Mutating a nanobody against a Clostridium DUF2922 protein

The target is a DUF2922 domain-containing protein from Clostridium, possibly a single domain of it.

Target sequence: MEKTLSMKFIDEKGKKVNMSISEIKDDLTEEQISTLMDVILAKKAAFKLDDPLVAKDSAQIVERTVNEVYKA

Starting nanobody, numbered sequentially along the chain: QVQLVESGGGVVQAGGSLRLSCAASGSDSIFVFMAWYRQAPGNVRRLVAAISIDGTTANYEDSVRGRFTISRDNAENTVSLQMNSLKPEDTAIYYCNVFGLNLRGLKAYDSWGQGTQVTVSS

Computed backbone of the complex, before any changes:
Amino acid sequence: MEKTLSMKFIDEKGKKVNMSISEIKDDLTEEQISTLMDVILAKKAAFKLDDPLVAKDSAQIVERTVNEVYKA
Amino acid sequence: QVQLVESGGGVVQAGGSLRLSCAASGSDSIFVFMAWYRQAPGNVRRLVAAISIDGTTANYEDSVRGRFTISRDNAENTVSLQMNSLKPEDTAIYYCNVFGLNLRGLKAYDSWGQGTQVTVSS
């Protein structure tokens, strides 16, 4: 079972910017996700990473299940 | 808690290449930003390159832009620095840095490697 956390932020031009974390383990709480996004907003400016992000937009957990139907 | 294991440093002639690697391990942590810093003799530690949580956005010190490439592998929690066209002024101790979030306490933290020497001979 693969879980991906997909996060969207708003940049200074109003465009949505996606960032994702693959292969997350246990379910993250809403508080944990919100805190992670706050940390990304605050620290990204300190590292001078490209276009400034100004706000959080949304987050989703995407689950993918692969059923192996044959193996030699 | 969070351990950083650096490798890849050494001595190389000018114009040569080296690849630094740093593996991060720790429970209940998200490694938010990964970076490489360096400290030349007699100078302060300075940022060389940083990379975002999903590995898609990187920032570089002007003097290394176009020569160095930072990358990360989130399955292995590894950050790497490919250093090409090395110059004597690149001689320094290179430090791996992780800025992380501990999920239990909801506290952000910085972790540093012990450093690896890179020496570029002319």

All structures and outcomes here are model predictions, and none has been measured experimentally.

Trial 1 changes the binder's phenylalanine 99 to proline. This CDR3 residue rests against the target's Val39 and Lys43. Is predicted binding increased, decreased or unchanged?

Prediction: Decreased. No reliable pose emerges, and the starting design remains the incumbent, the best so far. Proline probably cannot replace the aromatic ring's reach, and it also constrains the backbone.

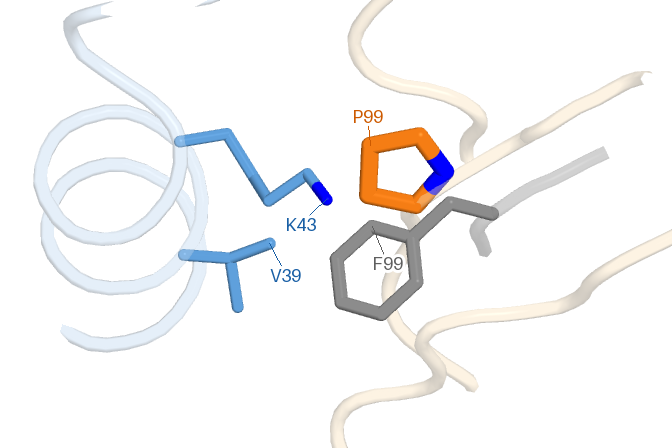
Phenylalanine 99 to proline beside target Val39 and Lys43, with the old side chain gray, the new one orange and target residues blue. Here and below, any dashes link polar atoms that lie close in one sampled model; some don't hold up in repeat predictions, and the text doesn't count them.

Trial 2 changes serine 52 to leucine, alanine 58 to leucine and leucine 103 to phenylalanine. In CDR2, Ser52 has no stable contact and Ala58 grazes target Leu49. In CDR3, Leu103 touches target Leu28 and Gln32, its backbone hydrogen-bonding to the latter. Which way does predicted affinity move?

Prediction: Downward, so the incumbent stays. Leu52 reaches target Met19 and Leu58 reaches Phe47, but hydrogen bonds to target Gln32 and Lys48 disappear, perhaps outweighing the new packing.

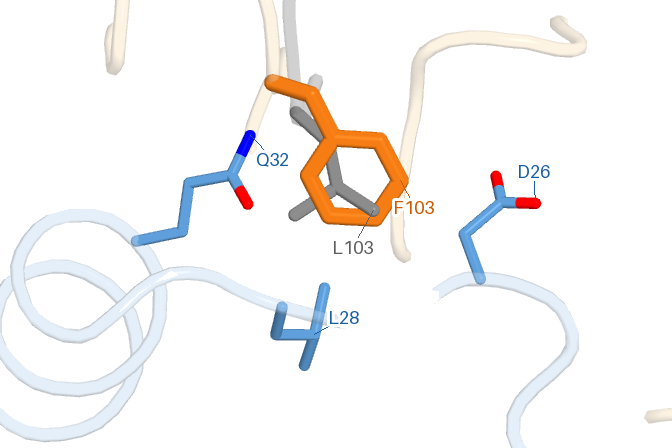
Leucine 103 to phenylalanine near target Asp26, Leu28 and Gln32.

Trial 3 changes aspartate 54 to glutamate, phenylalanine 99 to isoleucine and leucine 103 to phenylalanine. The original residues contact target Met19, Val39 with Lys43, and Leu28 with Gln32, respectively. How does this rate for predicted binding?

Prediction: Harmful, most likely. The pose is uncertain and the set is dropped. Losing the ring at 99 is a suspect, though the mutations cannot be separated.

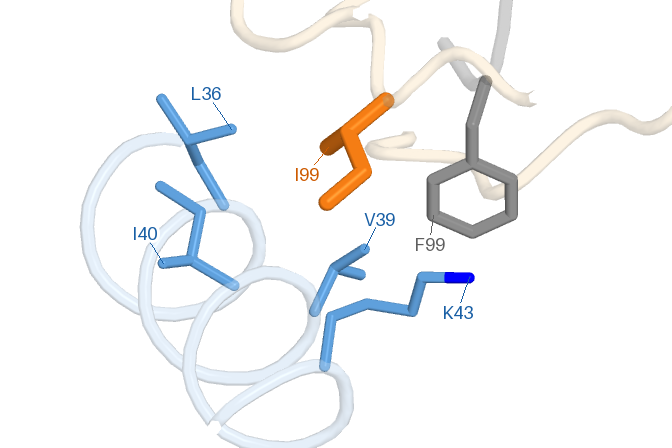
Phenylalanine 99 to isoleucine near target Leu36, Val39, Ile40 and Lys43.

Trial 4 changes alanine 35 to tryptophan, isoleucine 53 to phenylalanine and asparagine 59 to glutamate. Ala35 in CDR1 brushes target Phe47, and Ile53 meets target Met19, Ile21 and Ile40. Asn59 hydrogen-bonds to the target backbone at Phe47 and Lys48. What is the expected effect on affinity?

Prediction: Affinity decreases sharply, and the incumbent stands. No dependable pose is found. Tryptophan may crowd the interface, and glutamate cannot donate hydrogen bonds as asparagine does.

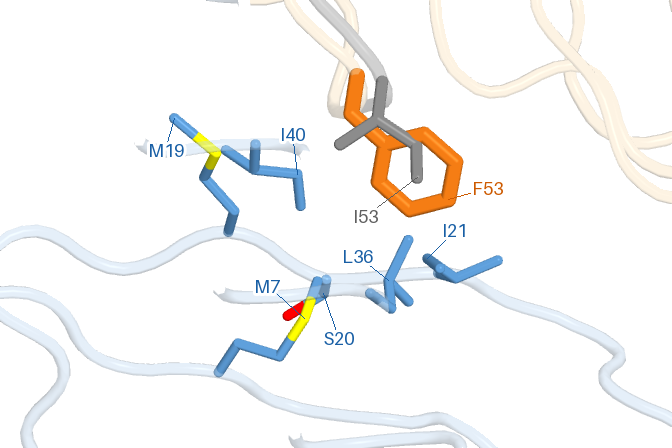
Isoleucine 53 to phenylalanine, overlaid on the earlier pose near target Met19, Ile21 and Ile40.

Trial 5 changes tyrosine 109 to serine, at a CDR3 position without lasting target contact. Is predicted binding stronger, weaker or unchanged?

Prediction: Essentially unchanged, and the mutation is not kept. Serine also stays off the target. Binder Asn59 loses its hydrogen bond to target Lys48, apparently at little cost.

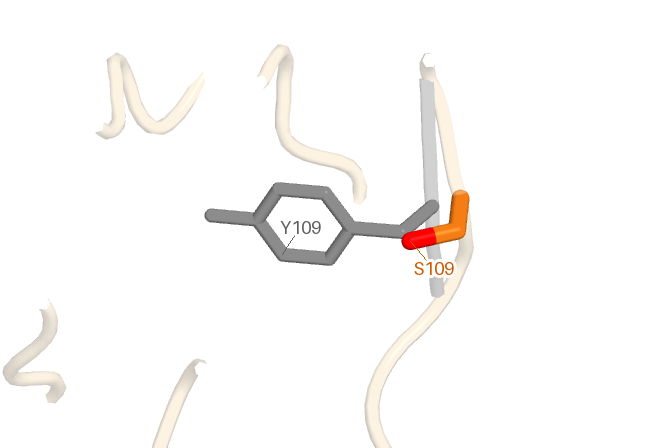
Tyrosine 109 to serine, with no target residue close enough to draw.

Trial 6 changes only alanine 58 to leucine, where the small side chain skims target Leu49. In which direction does modelled affinity go?

Prediction: Nowhere; it stays about level, and the incumbent holds. Leucine meets target Phe47 and Leu49, while binder Ile53 loses target Met19, so gain and loss may cancel.

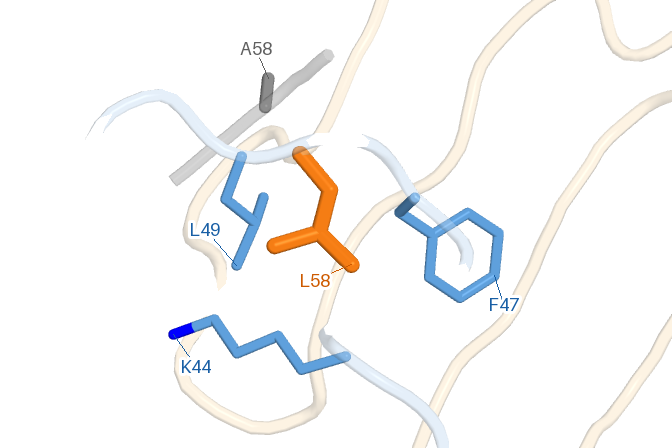
Alanine 58 to leucine near target Lys44, Phe47 and Leu49.

Trial 7 changes isoleucine 53 to phenylalanine, threonine 57 to asparagine and alanine 108 to glycine. Ile53 touches target Met19, Ile21 and Ile40, Thr57 touches target Leu49 and Asp50, and Ala108 touches target Val39. How should these mutations be rated for predicted binding?

Prediction: Beneficial, most likely, and this becomes the incumbent. The binder repositions: Asn57 lies against target Met19 and hydrogen-bonds to Lys44, while binder Asp54 bonds to the backbone of target Ser20. Phe53 has no consistent contact, and Gly108 only grazes the target. The new polar pairings may explain the gain, but no mutation is isolated.

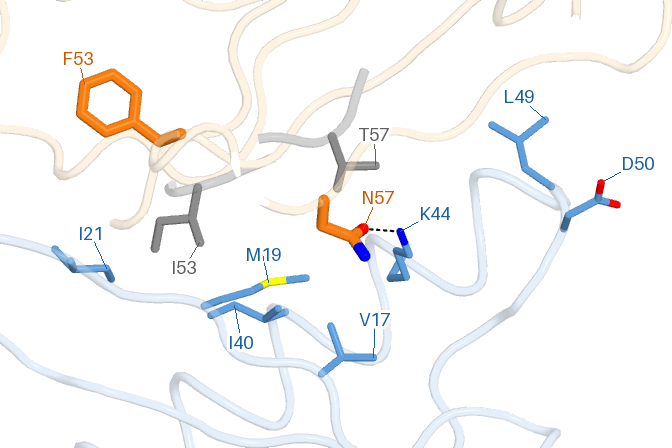
Threonine 57 to asparagine and isoleucine 53 to phenylalanine near target Met19, Ile21, Lys44 and Leu49.

Trial 8 changes phenylalanine 33 to histidine and phenylalanine 99 to leucine. Phe33 in CDR1 now sits among target Met19, Ile40, Lys43, Lys44 and Phe47, with the binder's Phe99 against Val39 and Lys43. What happens to predicted affinity?

Prediction: It decreases steeply, no credible pose remains, and both are discarded. Histidine is more polar and leucine smaller, so either could undermine the hydrophobic core of the interface.

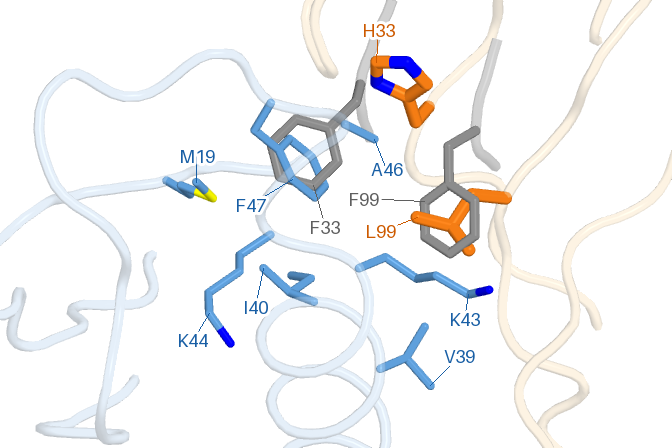
Phenylalanine 33 to histidine and phenylalanine 99 to leucine near target Met19, Val39, Lys43 and Phe47.

Trial 9 changes leucine 101 to phenylalanine in CDR3, where leucine contacts target Leu36 and Val39. Is expected binding increased, decreased or unchanged?

Prediction: Increased, giving a new incumbent. The ring keeps both contacts and adds target Thr35, while binder Leu103 regains its backbone hydrogen bond to target Gln32. A broader side chain seems to cover this helix better.

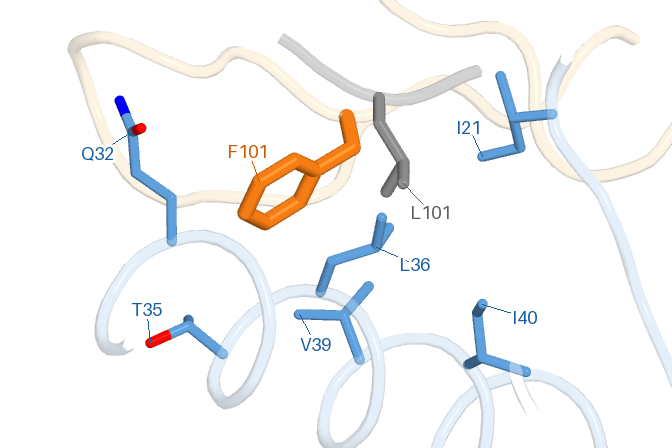
Leucine 101 to phenylalanine near target Thr35, Leu36 and Val39.

Trial 10 changes aspartate 110 to proline. This CDR3 aspartate forms a salt bridge with target Lys43. Which way does computed affinity move?

Prediction: Far downward, so aspartate stays. Proline loses touch with the target, and binder Phe33 and Asn57 both leave target Met19. The missing charge pair probably matters, although proline may also distort the loop.

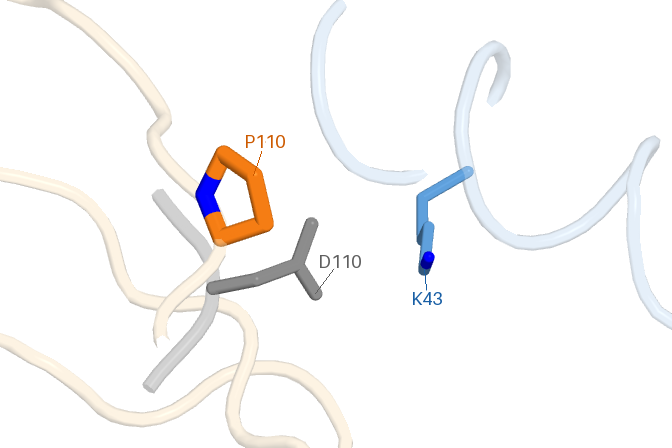
Aspartate 110 to proline beside target Lys43.

Trial 11 changes serine 52 to isoleucine, phenylalanine 99 to tryptophan and leucine 106 to valine. Ser52 now touches target Met19, Phe99 meets target Val39 and Lys43, and Leu106 spans target Glu31, Gln32 and Thr35. How does the set rate for modelled binding?

Prediction: Very harmful, most likely, and it is rejected. Ile52 adds target Lys44 and Trp99 adds Leu36, but Val106 retains only Gln32. The pose moves and the hydrogen bond to target Ser20 breaks, suggesting that added bulk displaces the binder.

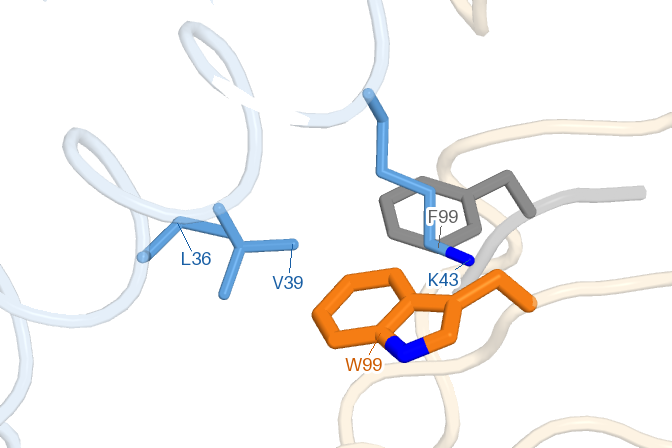
Phenylalanine 99 to tryptophan near target Leu36, Val39 and Lys43.

Trial 12 changes valine 32 to phenylalanine in CDR1, where valine nestles against target Ile40. What is the predicted effect on affinity?

Prediction: Affinity decreases greatly, and valine is retained. The model cannot place the binder with confidence, plausibly because this site lacks room for a ring.

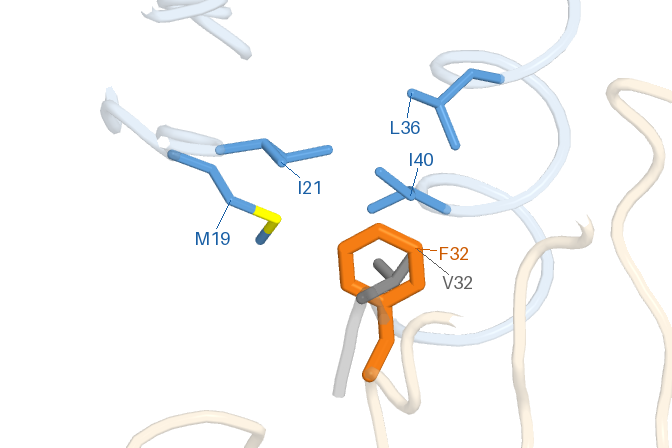
Valine 32 to phenylalanine near target Met19, Ile21, Leu36 and Ile40.

Trial 13 changes phenylalanine 33 to tyrosine and leucine 103 to asparagine. Phe33 fills the patch around target Met19, Ile40, Lys43, Lys44 and Phe47, while Leu103 contacts target Leu28 and Gln32. Is predicted binding stronger, weaker or unchanged?

Prediction: Much weaker, leaving the incumbent in place. In an altered pose, Tyr33 keeps only target Lys43 and Phe47, and Asn103 drifts toward Glu23 and Lys25. Added polarity may suit one or both sites poorly.

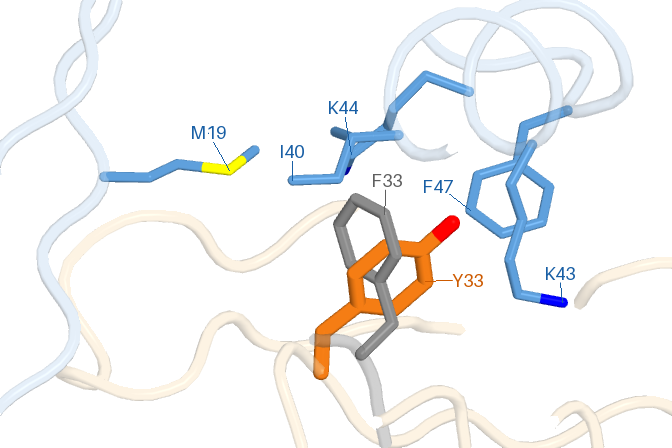
Phenylalanine 33 to tyrosine near target Met19, Ile40, Lys43, Lys44 and Phe47.

Trial 14 changes alanine 58 to leucine and leucine 103 to phenylalanine. Ala58 now sits clear of the target, and Leu103 touches target Leu28 and Gln32. Where does expected affinity go?

Prediction: Upward, and the pair joins the incumbent. Phe103 adds target Leu36 and, unlike in trial 2, keeps the backbone hydrogen bond to Gln32. Leu58 makes no stable contact, but binder Phe53 settles onto target Ile21 and Ser22. Better packing may explain the gain, though Phe103 also appears in unsuccessful sets and is never tested alone.

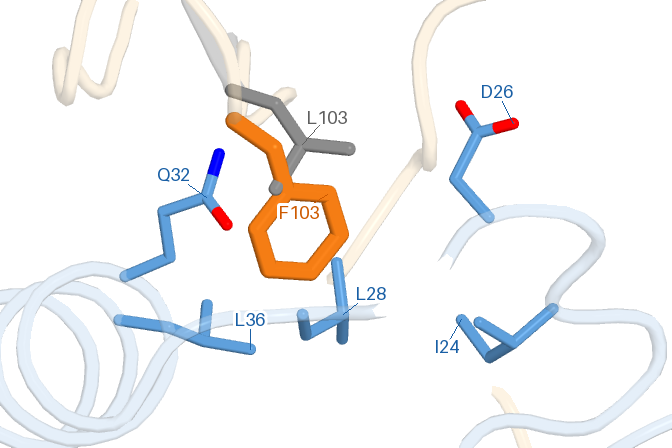
Leucine 103 to phenylalanine near target Leu28, Gln32 and Leu36.

Trial 15 changes asparagine 57 to tyrosine and phenylalanine 99 to tyrosine. Asn57 touches target Met19 and hydrogen-bonds to Lys44, while Phe99 lies on target Val39 and Lys43. How do these rate for predicted binding?

Prediction: Harmful, most likely, so neither is kept. Tyr99 preserves its contacts, and Tyr57 gains target Phe47 but gives up the Lys44 hydrogen bond, a possible cause.

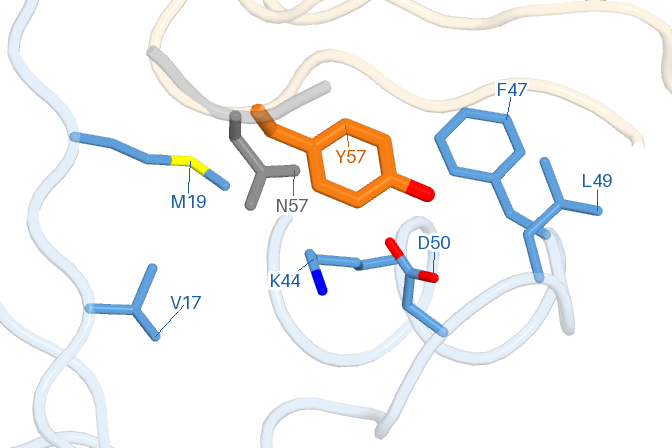
Asparagine 57 to tyrosine near target Met19, Lys44 and Phe47.

Trial 16 changes asparagine 57 to aspartate, asparagine 59 to tyrosine and leucine 106 to histidine. Both asparagines hydrogen-bond to target Lys44, and Leu106 covers target Glu31, Gln32 and Thr35. What happens to modelled affinity?

Prediction: Affinity decreases, and the incumbent remains. Asp57 forms a salt bridge with target Lys44, and Tyr59 still hydrogen-bonds to it. However, Asp57 loses target Met19 and His106 loses Thr35, so the charge pair may not repay the lost packing.

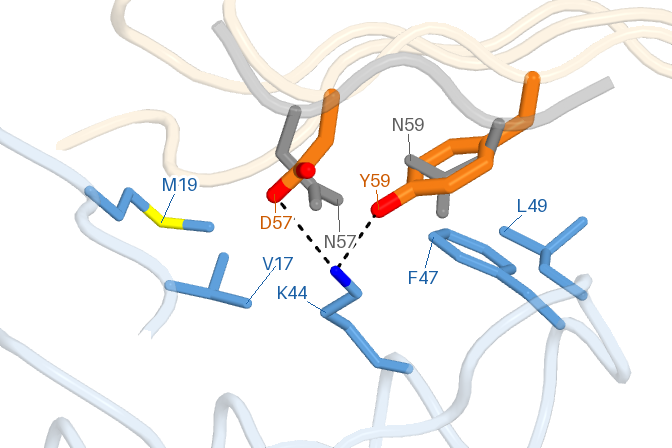
Asparagine 59 to tyrosine and asparagine 57 to aspartate near target Met19, Lys44, Phe47 and Leu49.

The best design overall comes from trial 14 and carries Phe53, Asn57, Leu58, Phe101, Phe103 and Gly108. Its pose is confidently modelled, and its predicted binding is far better than that of the starting design.

Final sequence: QVQLVESGGGVVQAGGSLRLSCAASGSDSIFVFMAWYRQAPGNVRRLVAAISFDGTNLNYEDSVRGRFTISRDNAENTVSLQMNSLKPEDTAIYYCNVFGFNFRGLKGYDSWGQGTQVTVSS

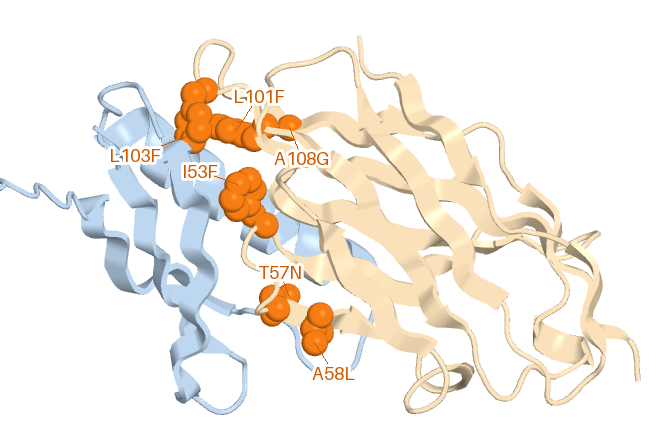
The final complex, with the target pale blue, the binder pale orange and side chains differing from the start as orange spheres.

For this target, the predictions favor a hydrophobic core supported by polar contacts. Binder Phe33 covers the patch between target Met19 and Phe47, with a compact Val32 against target Ile40. In CDR3, Phe99, Phe101, Phe103 and Leu106 line the target's helical face from Glu31 to Lys43. The favored polar partners are binder Asp110 for target Lys43, Asn57 and Asn59 for target Lys44, and Asp54 for the backbone of target Ser20.

The predictions argue against a bulky ring at binder position 32 and proline at 99 or 110. Every variant replacing Phe33, Phe99 or Leu106 also fares worse, although most carry other mutations. Extra bulk is best supported at 101, where the surrounding contacts largely survive it.